The binder covers a largely helical surface on a Bowdeniella transcriptional regulator, an AbiEi antitoxin of a type IV toxin-antitoxin system. The patch is hydrophobic, with charged and polar side chains around it. All structures and outcomes described here are computed, and none has been measured.

Target sequence: MHSPIAHLRPTGPSDAVIDPLLETDSWQLGFLTTNPSLLPIRSDPDLRSRIVSHRLQGDYVIAGRSALFVWGARVPDIHEIYPRAKAPPPGTRVLDVHLHYRDFVRFGSRVVTEPYRSIMDTLSVHGLTYLSDIIDLRSRISSSKLAHRCRASKIARPVWEEVVEILEMMGH

Starting design, a 79-residue minibinder: DDDDDDDDRKVLVILNIYTDNGRKVPVKLKRIKKSKFYEKKVNELKEPAKERFKKKYPKAKVLRIDVNVYPVKKDDDDD

The two are predicted to dock like this:
């Protein structure tokens, strides 16, 4: 079966071309978010961020589990955000954590926490519940950098050490 | 890929147990040899994990178990 993502490939420059397609092809984006096995394992974070933004609408930082999806996790969770607006959309989980400017990556107007922050926020809020989603980011991170970041955090040591040990076992 | 031989390489298996309360619960299995994993089949891994989970959380209903398999580097220690 050919990937539905082929219908999203731009024929010209920029996010503006894709925005009309998102409006026109909302069933395809809904299909992709309910059928994440159709996304390539290493699909573009820019495309993944558009899927999240299409579902959430508004001015947010994509964070936590939603950011894990952007960076490669197989199962989307488009409900975790840092709000930049007065009121969060219905059905979202607002993360109440400190955000530093170096914690961002931008894809046009979309803002996403970078991979290490995304993992740390997920561990802070959910513990090891989403361990396999965290492991899906392994090609983008190193165990030593994650350990360094987590050591300076309030995340419980057994929690982040479990992740670091698994990543080391895999050679990351 | 080292499917055959020389290949005592182990794999790490993580099961995600989905329950009727809407949460997935990861279960990390010990490393097992790649050949034993394929020989034993997915169902032989799922059933013991399901039983251990039911003993620990008897009120939760298991709806689905997903299996995630990862290669490990050779001679990795269980530190």
């Amino acid at each position: 079966m050919h990937s539905p993502i082929a219908h999203l490939r731009p024929t010209g420059p920029s996010d503006a071309v894709i925005d009309p397609l998102l409006e026109t092809d909302s069933w395809q984006l809904g299909f992709l978010t309910t059928n994440p096995s159709l996304l390539p394992i290493r699909s573009d974070p820019d495309l993944r961020s558009r899927i999240v933004s299409h579902r959430l609408q508004g001015d947010y930082v994509i964070a936590g589990r939603s950011a894990l999806f952007v960076w490669g996790a197989r199962v989307p969770d488009i409900h975790e955000i840092y709000p930049r607006a007065k009121a969060p959309p219905p059905g979202t989980r607002v993360l109440d954590v400190h955000l530093h400017y170096r914690d961002f990556v931008r894809f046009g107007s979309r803002v996403v926490t970078e991979p290490y922050r995304s993992i740390m926020d997920t561990l802070s809020v959910h513990g090891l519940t989403y361990l396999s989603d965290i492991i899906d980011l392994r090609s983008r991170i190193s165990s030593s950098k994650l350990a360094h970041r987590c050591r300076a955090s309030k995340i419980a040591r057994p929690v982040w050490e479990e992740v670091v040990e698994i990543l080391e076992m895999m050679g990351h | 890929d080292d499917d055959d031989d020389d290949d005592d390489r182990k794999v790490l298996v993580i099961l995600n147990i989905y329950t009727d309360n809407g949460r997935k619960v990861p279960v990390k299995l010990k490393r097992i040899k790649k050949s034993k994993f394929y020989e034993k089949k997915v169902n032989e891994l799922k059933e013991p994990a399901k039983e251990r989970f039911k003993k620990k959380y008897p009120k939760a209903k298991v709806l689905r178990i997903d299996v995630n398999v990862y290669p490990v580097k050779k001679d990795d220690d269980d530190d």

The target's L131, I135, I166, M169 and M170 supply much of the nonpolar surface, with R74, S132, D133 and E162 offering polar partners. The binder meets them with three strands and a loop. Mutations always refer to the binder, and each design is compared with the reference, the best design so far.

## Design 1: Y70S/K73R/D78F

In the starting binder, Y70 on strand 3 rests against the target's I135, R138 and M170. Loop residue K73 forms a backbone hydrogen bond with target M169, and D78 has no lasting contact. Predicted binding is reduced, and the binder cannot be placed reliably. Losing the aromatic ring is a plausible cause, though the three mutations are not separated.

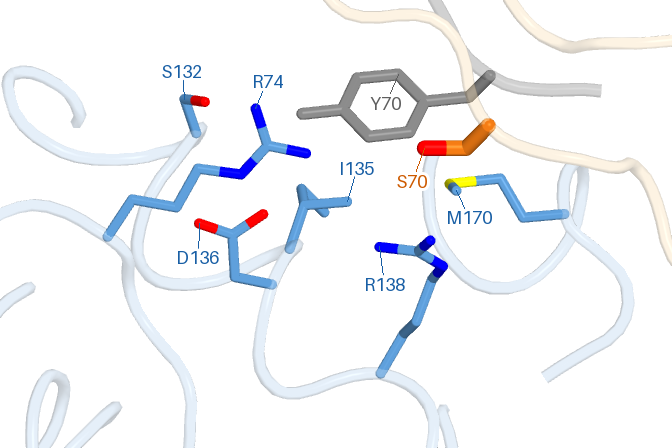
Y70S beside target I135, R138 and M170, with the old side chain gray, the new one orange and target residues blue. Throughout, dashed lines are the polar contacts of just the one model drawn; some don't hold up in repeat predictions, and the text doesn't count them.

## Design 2: Y70L

Only Y70 changes, trading the ring that meets target I135, R138 and M170 for a branched hydrophobic side chain. This design ranks worse, again without a dependable pose. Hydrophobicity alone seems insufficient: the site probably suits tyrosine's reach and flat face, which neither leucine nor serine supplies.

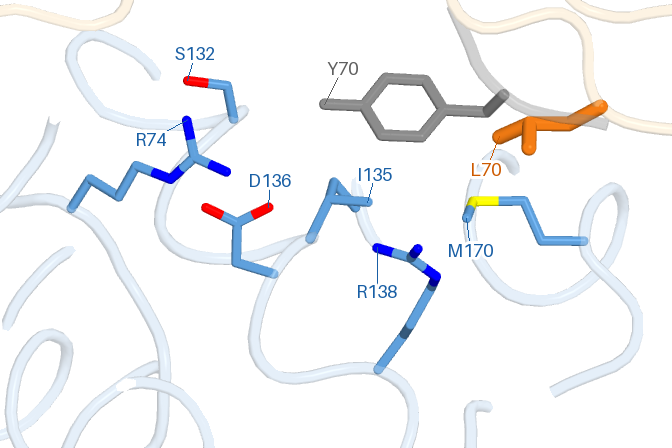
Y70L with target I135, R138 and M170.

## Design 3: P26V

P26, on strand 2, lies against the target's L128, T129 and L131. With valine here, computed binding goes up sharply, and this becomes the reference.

V26 itself has no steady contact. The binder shifts, bringing its R23 against target T129 and into a salt bridge with D133, while its K24 leaves Y130 and its K28 leaves E162 and I166. Valine favors strand geometry and restores the backbone NH that proline lacks, so the gain may come from a better-seated strand.

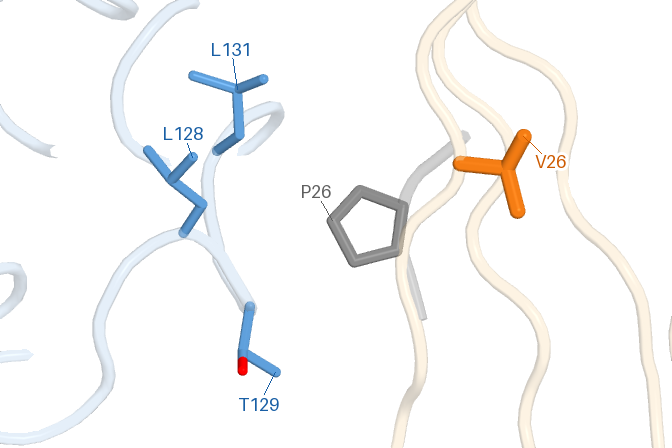
P26V near target L128, T129 and L131.

## Design 4: N16D/Y18A/R64W

N16, on strand 1, hydrogen-bonds to target S132, while Y18 and R64 have no persistent partners. The modelled interface deteriorates. D16 keeps the S132 bond and adds a salt bridge with target R74, which W64 grazes. However, the pose shifts, and binder R23 leaves T129 and approaches the like-charged R74. That repulsion may offset the new bridge.

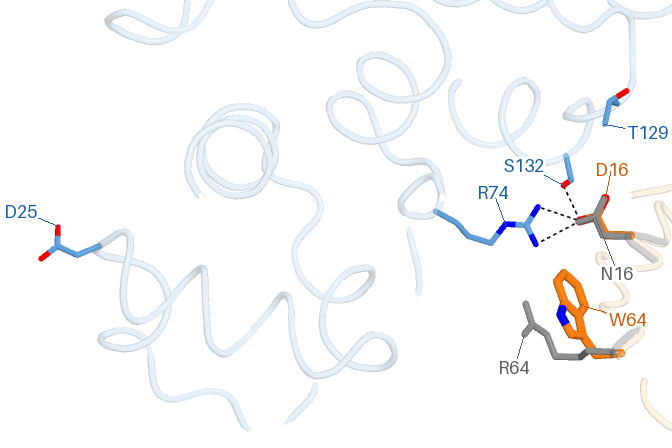
N16D and R64W with target D25, R74, T129 and S132.

## Design 5: I14V/N16Q/Y18D

On strand 1, I14 contacts target L131 and S132, N16 bonds to S132, and Y18 has no regular contact. The variant is expected to be a much weaker binder, and no trustworthy pose emerges. Shortening I14 and lengthening N16 could spoil the fit around S132, but neither is tested alone.

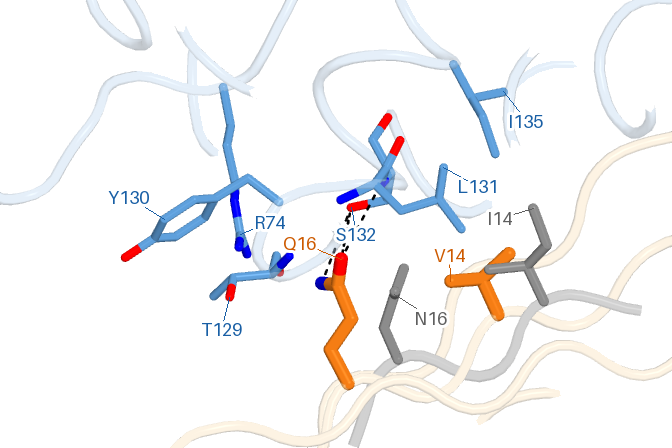
N16Q and I14V near target R74, L131 and S132.

## Design 6: R23Y

R23, on strand 2, lies along target T129 and Y130 and forms a salt bridge with D133, although it is also near the positive R65. Predicted binding is greatly reduced, and the binder's placement becomes uncertain. Tyrosine cannot pair charges with D133, and its rigid ring may fit poorly where the long, flexible arginine lay.

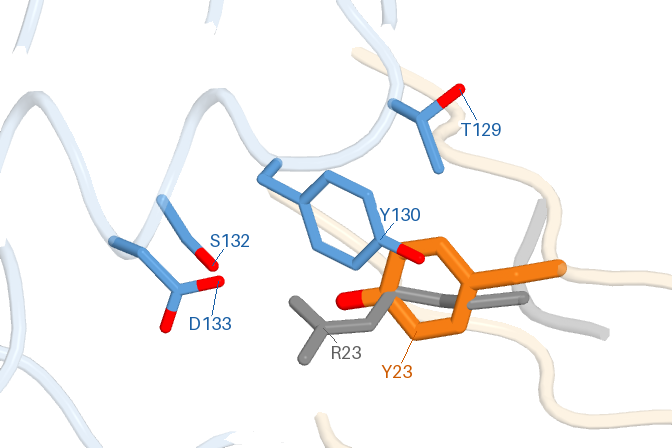
R23Y, overlaid on the earlier design's pose, with target T129, Y130 and D133.

## Design 7: V27A/R64H/K73F

V27 brushes target L131 and E162, and R64 has no stable contact. K73 makes its backbone bond to M169 and touches G171. The design ranks far worse, with no convincing pose. A smaller residue at 27 or a bulky ring at 73 might be responsible, but the effects cannot be told apart.

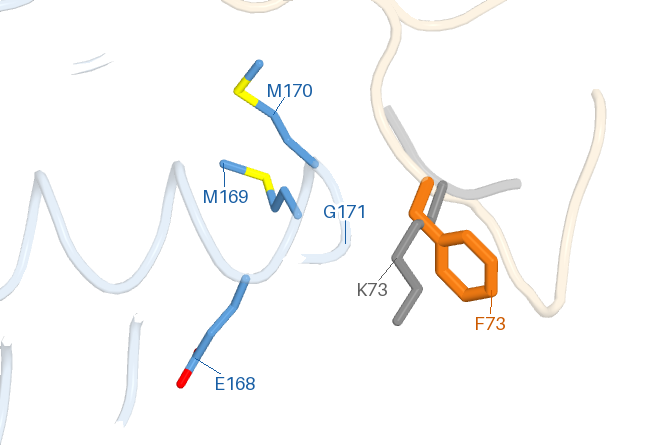
K73F beside target E168, M169, M170 and G171.

## Design 8: I14V/N16I/Y70L

These mutations alter I14 against target L131 and S132, N16 at S132, and Y70 against I135, R138 and M170. Computed binding goes down steeply, and the model finds no reliable placement. Y70L was already unfavorable alone in the starting binder, and isoleucine at 16 cannot make the side-chain hydrogen bond, so several losses may combine.

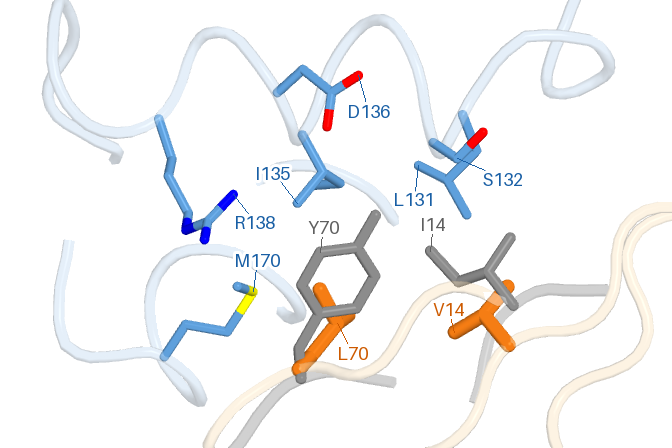
Y70L and I14V, overlaid on the earlier design's pose, with target L131, S132, I135, R138 and M170.

## Design 9: Y18D/V27L/R52K/N68D

V27 only skims target L131 and E162, and N68, on strand 3, hydrogen-bonds to R74. Neither Y18 nor the helix residue R52 engages the target steadily. Predicted binding is essentially unchanged, so the reference stays.

L27 settles against L131 and I166, and D68 gains a salt bridge to R74 and a hydrogen bond to S132. As the pose shifts, binder R23 loses its D133 bridge and moves away from R65, and I14 leaves S132. Gains and losses may cancel.

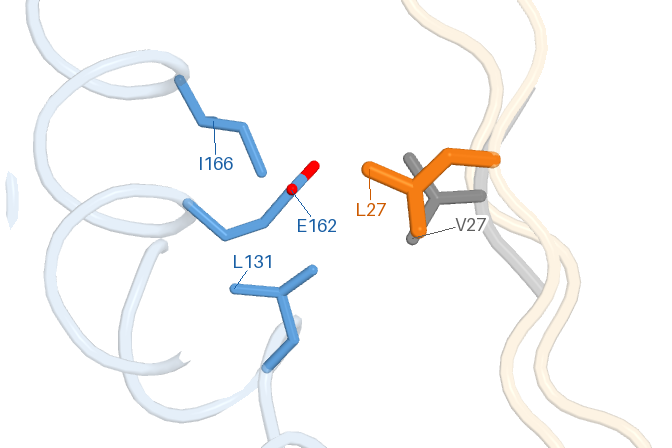
V27L with target L131, E162 and I166.

## Design 10: D6R/V25P/N68D

D6 has no regular target contact, V25 on strand 2 rests on target L128 and T129, and N68 bonds to R74. The modelled interface improves, and all three mutations join P26V in the new reference.

P25 keeps valine's contacts and also reaches L131, while R6 finds no partner. Binder V27 gains I166 and I14 loses S132. D68 again pairs with R74 and S132, this time with R23's bridge to D133 intact. Having both bridges may explain the gain, though no mutation is isolated.

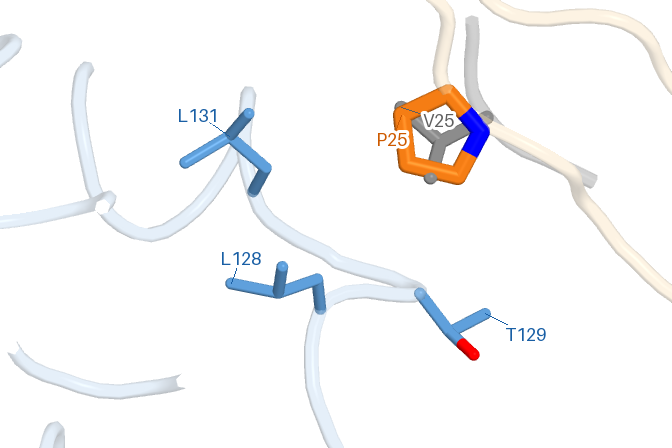
V25P against target L128, T129 and L131.

## Design 11: V72P

V72, in the loop after strand 3, leans on target M169. The proline variant ranks far worse. P72 holds no contact, and the binder adopts a different pose. Proline probably constrains the backbone next to K73, whose hydrogen bond to M169 helps position this loop.

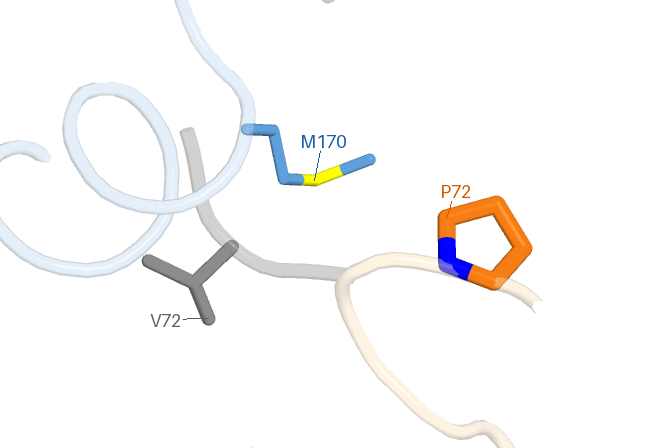
V72P and target M170, with the old binder overlaid on the new pose.

## Design 12: V72L

The same valine on target M169 now becomes leucine. Computed binding stays about level, and the reference is kept. L72 touches both M169 and M170 in a shifted pose. The position seems to accept either aliphatic side chain, with no clear reward for extra reach.

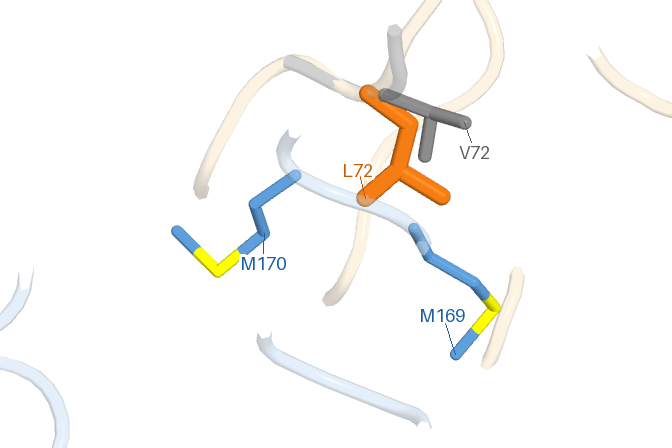
V72L with target M169 and M170.

## Design 13: D8Y/V27L/L29Y/V72L

V27 contacts target I166 and V72 contacts M169, whereas D8 and L29 have no consistent partners. This design is expected to be a stronger binder and becomes the reference, with all four mutations carried forward.

The pose shifts, L27 contacts L131 instead of I166, and Y29 joins L72 on M169. Y8 makes no steady contact. Aromatic rings sit well against methionine, and V72L alone changed little, so Y29 is a plausible but unproven contributor.

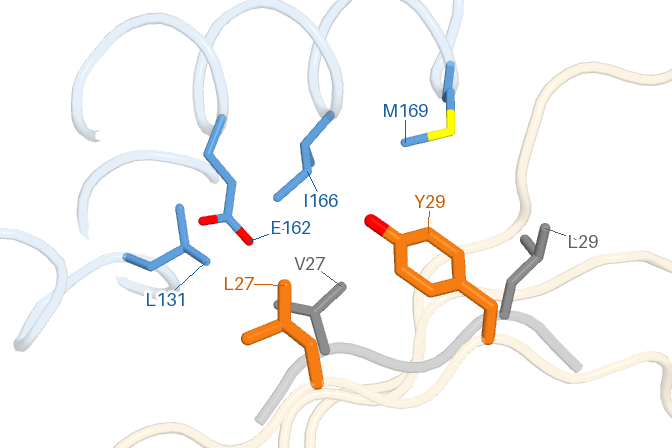
V27L and L29Y with target L131, E162, I166 and M169.

## Design 14: L12Y/R23K/Y29D/K73L

L12 touches target I166, and R23 contacts Y130 and bridges to D133 near R65. Y29 rests on M169, to which K73 makes its backbone bond. The modelled interface deteriorates markedly.

Y12 adds L131 and a hydrogen bond to E162, and L73 keeps the backbone bond while touching M170 and G171. But K23 and D29 hold no contacts, and in the shifted pose binder P25, L27 and Y70 lose T129, L131 and R138, respectively. These losses probably outweigh the gains, and positive charge alone may not suffice at 23.

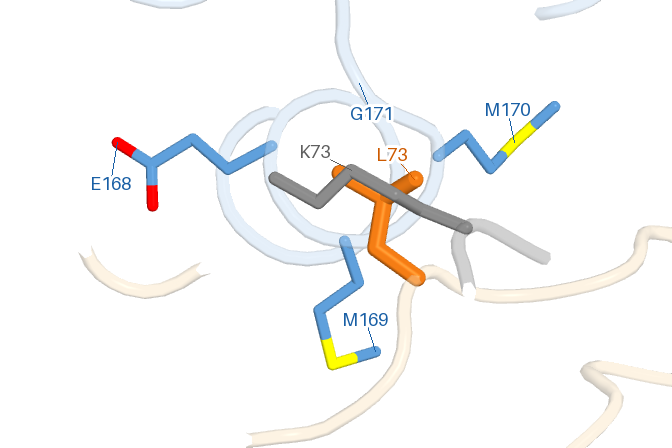
K73L beside target E168, M169, M170 and G171.

## Design 15: K28L/K33P/P48I

K28 and K33 on strand 2 and P48 in the helix have no sustained target contact in the reference. Predicted binding is reduced. The pose shifts, but the new residues make no steady contacts either, so contacts do not explain the result. An effect on the binder's fold is possible.

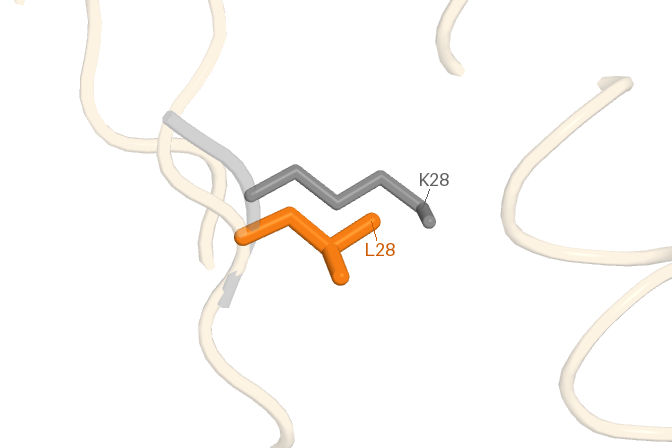
K28L, with the old binder overlaid on the new pose and no target residue close enough to draw.

## What this target wants

Design 13 is the best overall. It carries D6R/D8Y/V25P/P26V/V27L/L29Y/N68D/V72L, ranks far better than the start, and has a confidently predicted interface.

Final sequence: DDDDDRDYRKVLVILNIYTDNGRKPVLKYKRIKKSKFYEKKVNELKEPAKERFKKKYPKAKVLRIDVDVYPLKKDDDDD

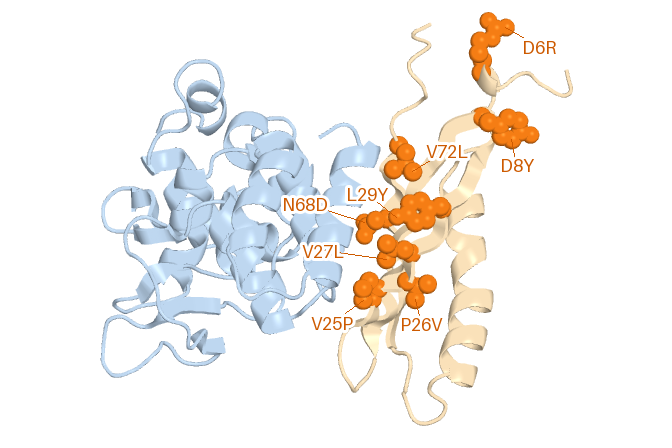
The final complex, with the target pale blue, the binder pale orange and side chains that differ from the start as orange spheres.

The clearest predicted preferences are tyrosine at binder position 70, against target I135, R138 and M170; arginine at 23, beside Y130 and D133; and valine over proline at 26, despite its lack of direct contact.

The predictions also favor hydrophobic cover from binder L12 on target I166, I14 and L27 on L131, P25 on T129, and Y29 on M169. Polar pairing comes from binder N16 with target S132, and D68 with R74 and S132. Evidence for these choices comes only from combined mutations. Valine or leucine suits position 72, next to the backbone bond between binder K73 and target M169.

The predictions argue against shrinking Y70, replacing R23, placing proline at 26 or 72, and changing I14 and N16 together. They favor new contacts that leave the existing ones in place, and they show that even residues without target contacts can change the outcome.